Engineer: The target is ChrR, a bacterial anti-ECF sigma factor, possibly just one domain. Its site consists of strands and adjoining loops.

Target: MTEIVWKRLEDVTPQYVTEGISVCLLWQGKSNSQAMVVEIAPGAKWNGIDSHDDNSEEIFVISGIFNDGLRDYPAGTFIHHPIGSSHIPQSMTGCKLFIFYPAKLSK

Starting antibody Fv: VH: QVQLVQSGAEVKKPGASVKVSCKASGYSDWPYFMNWVRQAPGQGLEWMGEIDGYDGETYYDEKFQGRVTMTRDTSISTAYMELSRLRSDDTAVYYCAREEVLAGSSRMYWGQGTTVTVSS VL: DIQMTQSPSFLSASVGDRVTITCRASQSVRHRLAWYQQKPEKAPKRLIYKATNLQSGVPSRFSGSGSGTEFTLTISSLQPEDFATYYCQQTYGSSYTFGQGTKLEIK

Computed backbone of the complex, before any changes:
Amino acid sequence: MTEIVWKRLEDVTPQYVTEGISVCLLWQGKSNSQAMVVEIAPGAKWNGIDSHDDNSEEIFVISGIFNDGLRDYPAGTFIHHPIGSSHIPQSMTGCKLFIFYPAKLSK
Amino acid sequence: QVQLVQSGAEVKKPGASVKVSCKASGYSDWPYFMNWVRQAPGQGLEWMGEIDGYDGETYYDEKFQGRVTMTRDTSISTAYMELSRLRSDDTAVYYCAREEVLAGSSRMYWGQGTTVTVSS
Amino acid sequence: DIQMTQSPSFLSASVGDRVTITCRASQSVRHRLAWYQQKPEKAPKRLIYKATNLQSGVPSRFSGSGSGTEFTLTISSLQPEDFATYYCQQTYGSSYTFGQGTKLEIK
Repeated sequence: MTEIVWKRLEDVTPQYVTEGISVCLLWQGKSNSQAMVVEIAPGAKWNGIDSHDDNSEEIFVISGIFNDGLRDYPAGTFIHHPIGSSHIPQSMTGCKLFIFYPAKLSK
Repeated sequence: QVQLVQSGAEVKKPGASVKVSCKASGYSDWPYFMNWVRQAPGQGLEWMGEIDGYDGETYYDEKFQGRVTMTRDTSISTAYMELSRLRSDDTAVYYCAREEVLAGSSRMYWGQGTTVTVSS
Repeated sequence: DIQMTQSPSFLSASVGDRVTITCRASQSVRHRLAWYQQKPEKAPKRLIYKATNLQSGVPSRFSGSGSGTEFTLTISSLQPEDFATYYCQQTYGSSYTFGQGTKLEIK
């Protein structure tokens, strides 16, 4: 690590990746690794299937209730979505997530 | 919205090199890879390689390894593809294609294409 | 190197028809499959990424399905502007190979 990178969420402009789901990118690294805050509006869900063929997905629920198409996860929950998994991220209540996509080992 | 504008058509002799530029305009802070794809007259699409917008790391199709060099100049938002030791079957339209990826979402922008003709 | 085989190579159809184009990979590419449309003298346009995810601005009559080695692009009700050449591309291997293409013409 050559330098510490830091960013305040309030200084990041959200980018909508589909209707009702926005991303504030906090950091990017090698091999499409990314760290972000994701906000899912009440009743929003991912359009299609979100597959993880290159990177795992590490999720921490900051607020609200997150659903990945399998179950509800309340605030304070950590979820590991392994490489090769797929899901339909959604939230009836709305939620805010921290998400990290680690670099995969072999690219 | 990102727009990609490529350099103009080129006519080259066998053995020469060509360097095609691809300038991005418009704002985007999405992570991206710049891809290069070519299409010979009447033929299908052929992927040549990509360059990572983050660190400039390159990945080439084995068919072009040793003849292709992909670079970028972040200060002017421009990517380059150079193909050396040209031969007549390198005659094609060369496209740059920017793939932007944020979380599980992806979007793609294409340049207009650059015709490279290799003839004696 | 992962070979992609499309079928059919040529397809004649009428406006309003349901059209299916298939793509087979020589080995599993998981969900790393995209579909492109190309009209004469134009750059390709990506319709679908990650096998099933519709690009923004692409009409909902287009859909993708499949995973692993077998993939399908479906046009549910063919429109005049859909007559084009279609390509699949895998982006799982070290080289992102395209299929040979399927030319879709007016019957």

Analyst: Every structure and binding effect here is computed, not measured. H: and L: mark the antibody's heavy and light chains, each numbered sequentially; unprefixed residues are the target's.

Engineer: What about tyrosine in place of L:Arg30 and glutamine in place of L:Arg32? Both arginines touch Asp53, and L:Arg32 salt-bridges Asp54.

Analyst: Predicted binding hardly moves, so the start remains the running best. Both replacements touch Asp53, and new hydrogen bonds to it may offset the lost bridge.

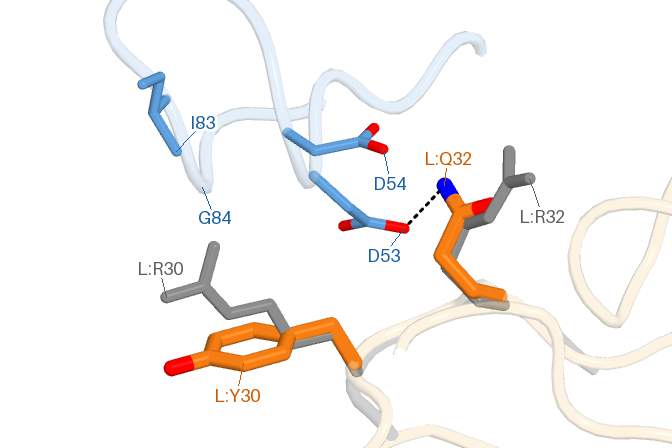
Tyrosine at L:30 and glutamine at L:32 near Asp53 and Asp54, with old side chains gray, new ones orange and target residues blue. Only one of the repeated predictions is pictured each time, with dashes for its possible hydrogen bonds; the text goes by what most predictions agree on, which may be fewer bonds.

Engineer: Take leucine in place of H:Tyr54, tyrosine in place of H:Leu102 and leucine in place of H:Ala103. The originals respectively contact Gln28 through Lys30; Gln15, Val17, Val23 and Leu25; and Gln34, Met36 and Tyr101.

Analyst: That is predicted to diminish binding sharply. No reliable pose emerges, so contacts cannot explain why.

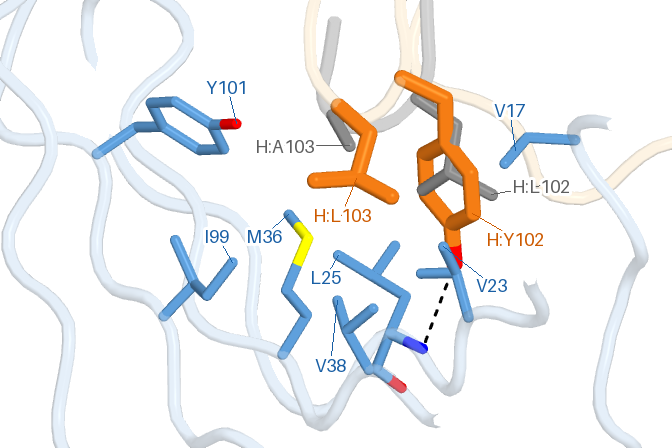
Tyrosine at H:102 and leucine at H:103 near Val23 and Met36.

Engineer: And serine in place of H:Leu102, on that Val17 patch, with threonine in place of L:Lys50, which bonds to Asp50 and Ser51?

Analyst: Expected binding diminishes steeply, again without a trustworthy pose. Losing hydrophobic contact, a salt bridge or both could be responsible.

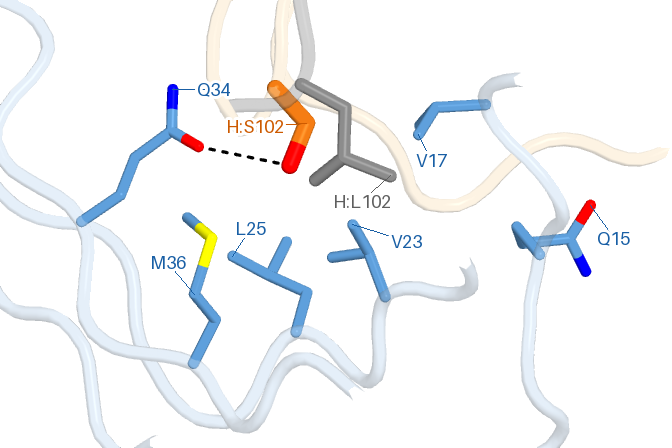
Serine at H:102 near Val17, Val23 and Leu25.

Engineer: Consider asparagine in place of H:Gly104, which grazes Trp46, Asp50 and Tyr101, and tryptophan in place of L:Tyr92, which lacks steady contact.

Analyst: The pair is predicted to boost binding and becomes the running best. In the third heavy-chain binding loop, H:Asn104 settles against those three residues and hydrogen-bonds to Asp50 and His52, while L:Trp92 reaches Asp53. Filling unused space probably outweighs losing L:Lys50's salt bridge.

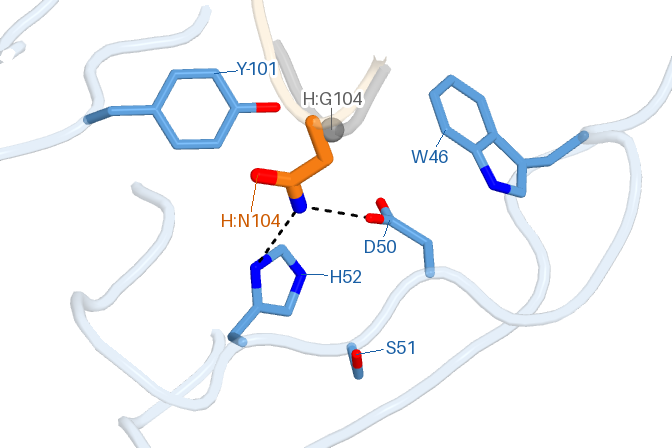
Asparagine at H:104 near Trp46, Asp50 and His52.

Engineer: How about proline in place of H:Val101, whose backbone bonds to Gln34, and lysine in place of L:Arg30, beside Asp53?

Analyst: Modelled binding is about level, and neither is kept. Both contacts survive, and proline adds Asn32; gains and losses elsewhere may cancel.

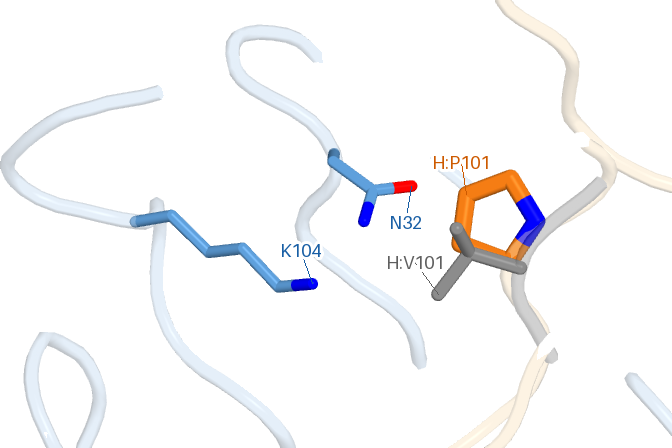
Proline at H:101 near Asn32 and Lys104.

Engineer: Suppose glutamine in place of H:Tyr54, serine in place of H:Val101 and asparagine in place of H:Ala103? Tyrosine covers Gln28 through Lys30, the others bond to Gln34, and alanine also meets Met36 and Tyr101.

Analyst: These swaps are predicted to diminish binding greatly. The Gln34 bonds persist, but glutamine only brushes Gln28, and asparagine puts a polar group against Val23 and Met36. Either could be costly.

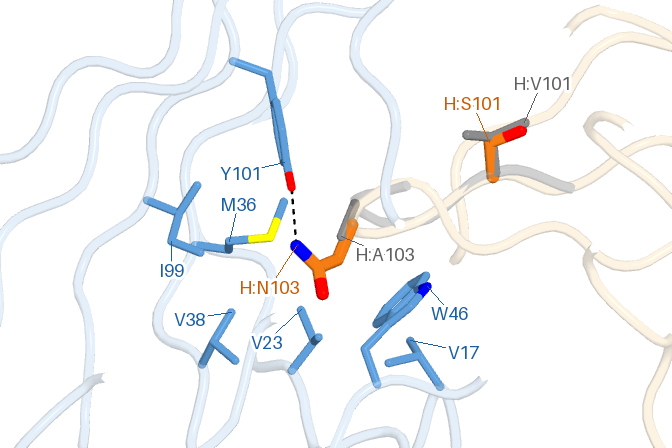
Serine at H:101 and asparagine at H:103, with Val23, Met36 and Tyr101.

Engineer: What of tyrosine in place of both H:Ala103 and H:Asn104, which touch Tyr101, plus glutamate in place of L:Asn53, which bonds to Trp46 and Ile49?

Analyst: Computed binding diminishes. H:Tyr103 gains hydrophobic contacts but loses the Gln34 bond, and H:Tyr104 bonds to Glu57 instead of Asp50 and His52. The glutamate sits near Asp50, so repulsion may contribute.

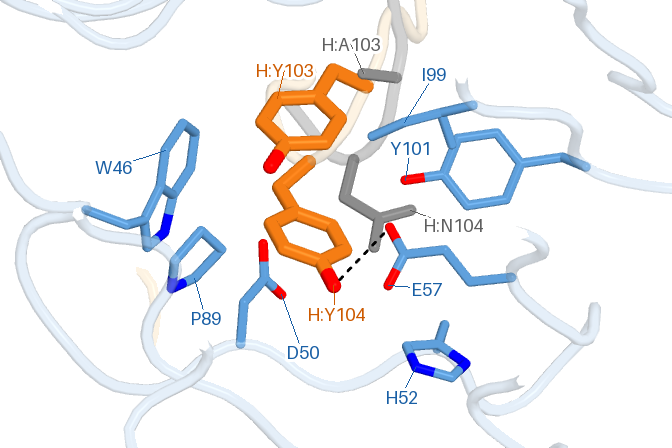
Tyrosines at H:103 and H:104 near Trp46, Glu57 and Tyr101.

Engineer: And phenylalanine in place of both H:Tyr54, along Gln28 through Lys30, and L:Asn53, bonded to Trp46 and Ile49?

Analyst: The prediction is essentially unchanged, so the running best stands. H:Phe54 retains Gln28 and Gly29, while L:Phe53 lies along Trp46 through Ile49, perhaps trading hydrogen bonds for comparable packing.

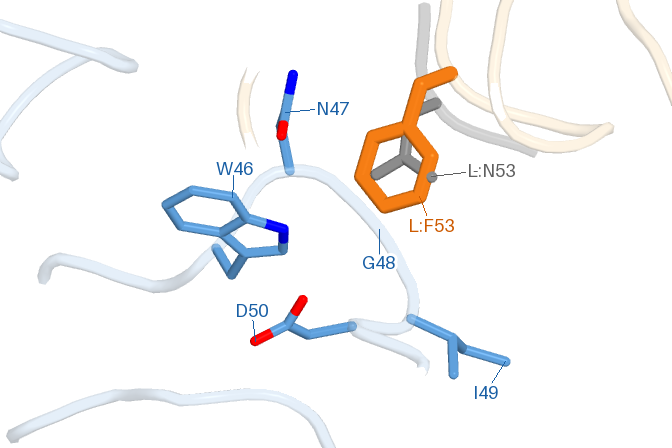
Phenylalanine at L:53 near Trp46, Asn47 and Ile49.

Engineer: Take glycine in place of H:Asn104, tyrosine in place of H:Ser105 and tyrosine in place of L:Trp92. Their current partners include Asp50, Val17 and Asp53, respectively.

Analyst: This design is predicted to diminish binding. H:Tyr105 reaches Thr18, Trp46 and Asn47, but the two reverted positions make only faint contact, which probably costs more.

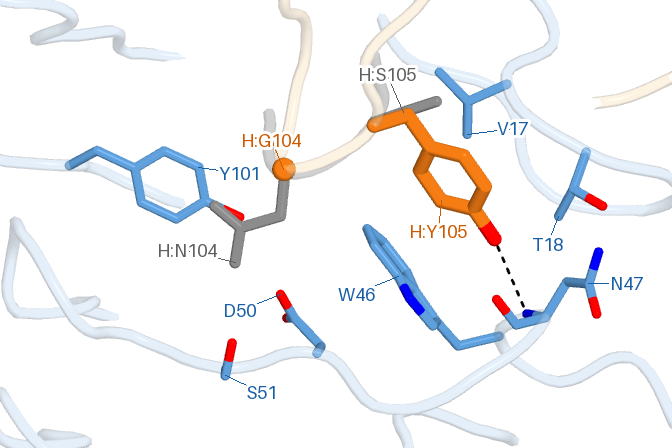
Glycine at H:104 and tyrosine at H:105 near Val17, Trp46 and Asp50.

Engineer: What about leucine in place of H:Ala103, against Met36 and Tyr101, with histidine in place of L:Arg32, salt-bridged to Asp54?

Analyst: A boost in binding is predicted, and both carry forward. Leucine keeps alanine's contacts, including the Gln34 backbone bond, and adds Val23, Val38, Trp46 and Ile99; histidine rests against Asp53. Filling a hydrophobic pocket plausibly helps, though neither swap is isolated.

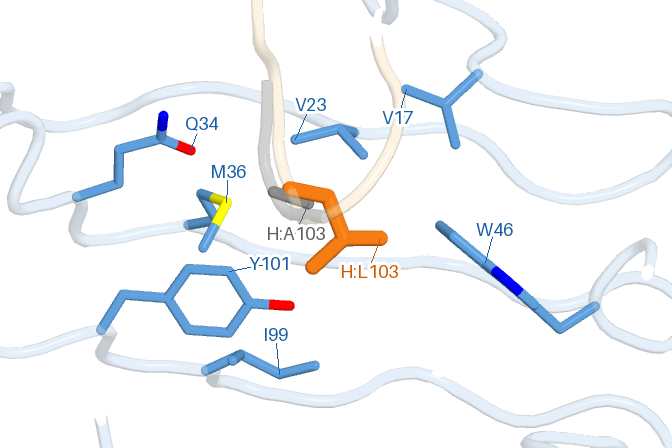
Leucine at H:103 near Val23, Met36 and Ile99.

Engineer: Then tyrosine in place of H:Leu102, on Gln15, Val17, Val23 and Leu25, with lysine in place of L:Arg30, on Asp53?

Analyst: Predicted binding diminishes severely. Tyrosine loses Val23 and Leu25, and H:Val101 loses its Gln34 bond. Lysine keeps Asp53 and appeared in a neutral design, so the likelier cause is a ring that fits poorly.

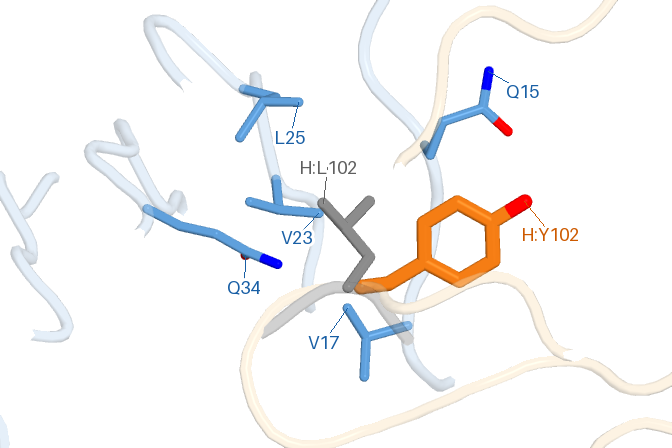
Tyrosine at H:102 with Gln15, Val17 and Leu25.

Engineer: Consider isoleucine in place of H:Leu103, in the Met36 pocket, and glutamate in place of H:Asn104, bonded to Asp50 and Ser51.

Analyst: Together they are expected to diminish binding greatly. Isoleucine misses Val23, Val38, Trp46 and Ile99, while glutamate loses both bonds and brings negative charge beside Asp50. Shape and repulsion may both matter.

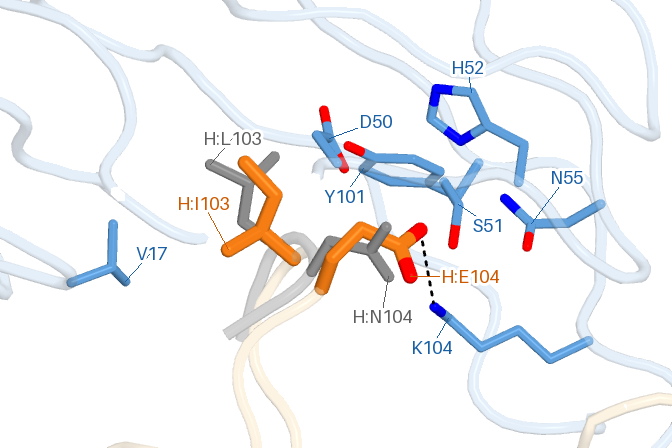
Isoleucine at H:103 and glutamate at H:104 near Asp50 and Tyr101.

Engineer: How about glycine in place of H:Tyr54, over Gln28 through Lys30, and isoleucine in place of H:Ser105, which touches Val17 and bonds to its backbone?

Analyst: Modelled binding diminishes sharply. Glycine makes no lasting contact, and isoleucine touches Val17 and Trp46 without the bond. The missing ring, extra bulk at H:105 or both may be to blame.

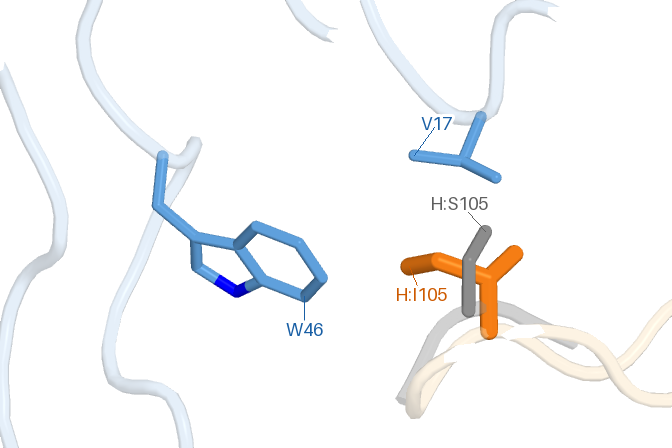
Isoleucine at H:105 near Val17 and Trp46.

Engineer: Suppose tyrosine in place of H:Phe33, asparagine in place of H:Met34 and alanine in place of H:Ser105? Phenylalanine skims Asn32 and Lys107, methionine has no steady partner, and serine bonds to Val17.

Analyst: The trio is predicted to boost binding and joins the running best. Alanine still touches Val17, the other two make little or no contact, and L:Thr52 gains a bond to Ile49 as L:Lys50 loses one to Ser51. These contacts don't clearly explain the gain.

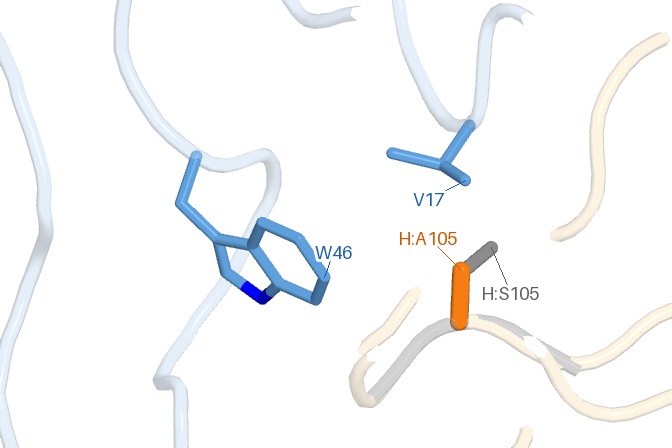
Alanine at H:105 near Val17 and Trp46.

Engineer: And asparagine in place of H:Val101, bonded to Gln34, with arginine in place of L:His31, which touches Ser51 and hydrogen-bonds to Asp53?

Analyst: That is computed to diminish binding. The Gln34 bond holds, but arginine scarcely reaches either partner, suggesting that histidine's fit matters more than positive charge.

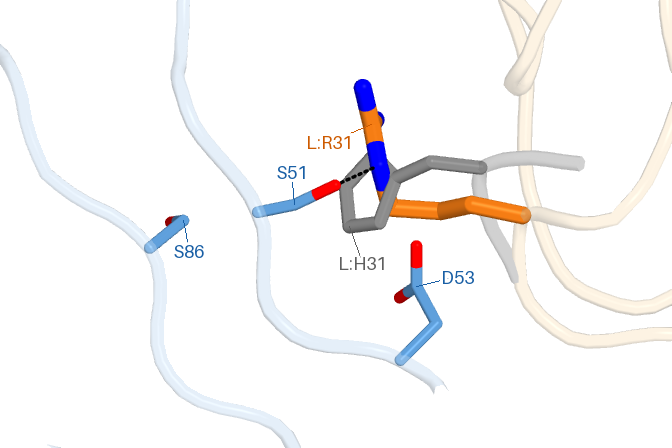
Arginine at L:31 near Ser51 and Asp53.

Engineer: What of serine in place of H:Asp29, valine in place of H:Leu103 and isoleucine in place of L:Leu54? The originals respectively graze Leu25, fill the Met36 pocket and make a backbone bond to Asn47.

Analyst: Expected binding diminishes steeply. Serine stays peripheral, valine loses Val38 and Ile99, and isoleucine loses the Asn47 bond. An underfilled pocket probably contributes.

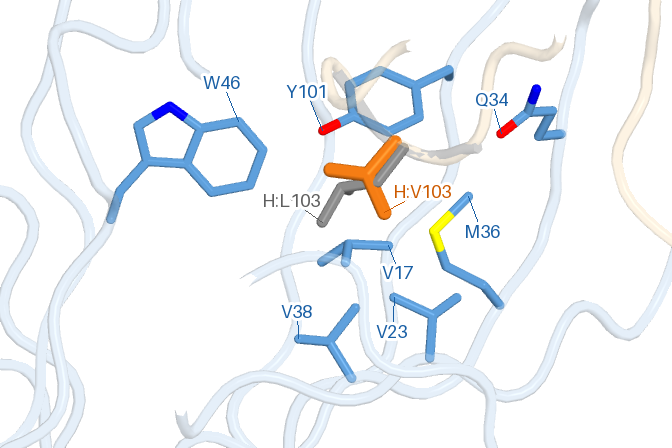
Valine at H:103 with Val23, Met36 and Val38.

Engineer: Which design is best overall?

Analyst: The one carrying H:Tyr33, H:Asn34, H:Leu103, H:Asn104, H:Ala105, L:His32 and L:Trp92. These swaps are predicted to boost binding greatly over the start, with a confidently modelled interface.

Final design: VH: QVQLVQSGAEVKKPGASVKVSCKASGYSDWPYYNNWVRQAPGQGLEWMGEIDGYDGETYYDEKFQGRVTMTRDTSISTAYMELSRLRSDDTAVYYCAREEVLLNASRMYWGQGTTVTVSS VL: DIQMTQSPSFLSASVGDRVTITCRASQSVRHHLAWYQQKPEKAPKRLIYKATNLQSGVPSRFSGSGSGTEFTLTISSLQPEDFATYYCQQTWGSSYTFGQGTKLEIK

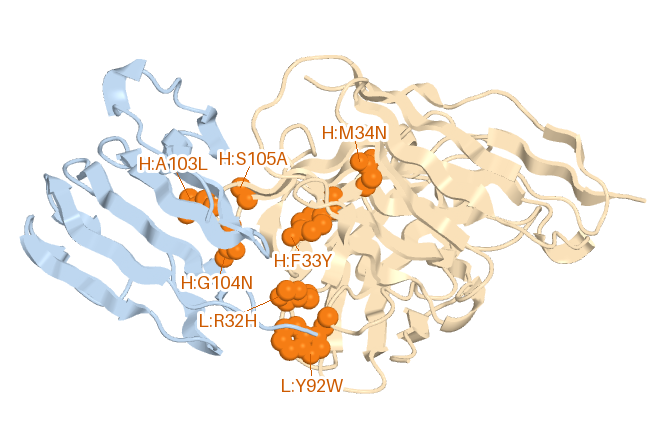
The final complex, target pale blue and binder pale orange, with changed side chains as orange spheres.

Engineer: What does this target want from a binder?

Analyst: The predictions favor leucine at H:102 on the Val17, Val23 and Leu25 patch, leucine at H:103 in the Met36 pocket, and backbone bonds from H:101 and H:103 to Gln34. Around that core, they prefer neutral, hydrogen-bonding asparagine at H:104, a small residue at H:105, an aromatic ring at H:54, and L:His31 and L:Trp92 against Asp53.

Because the swaps come in groups, single-position preferences are inferences. The predictions argue against acidic side chains near Asp50, serine or tyrosine at H:102, and polar, oversized or beta-branched residues at H:103.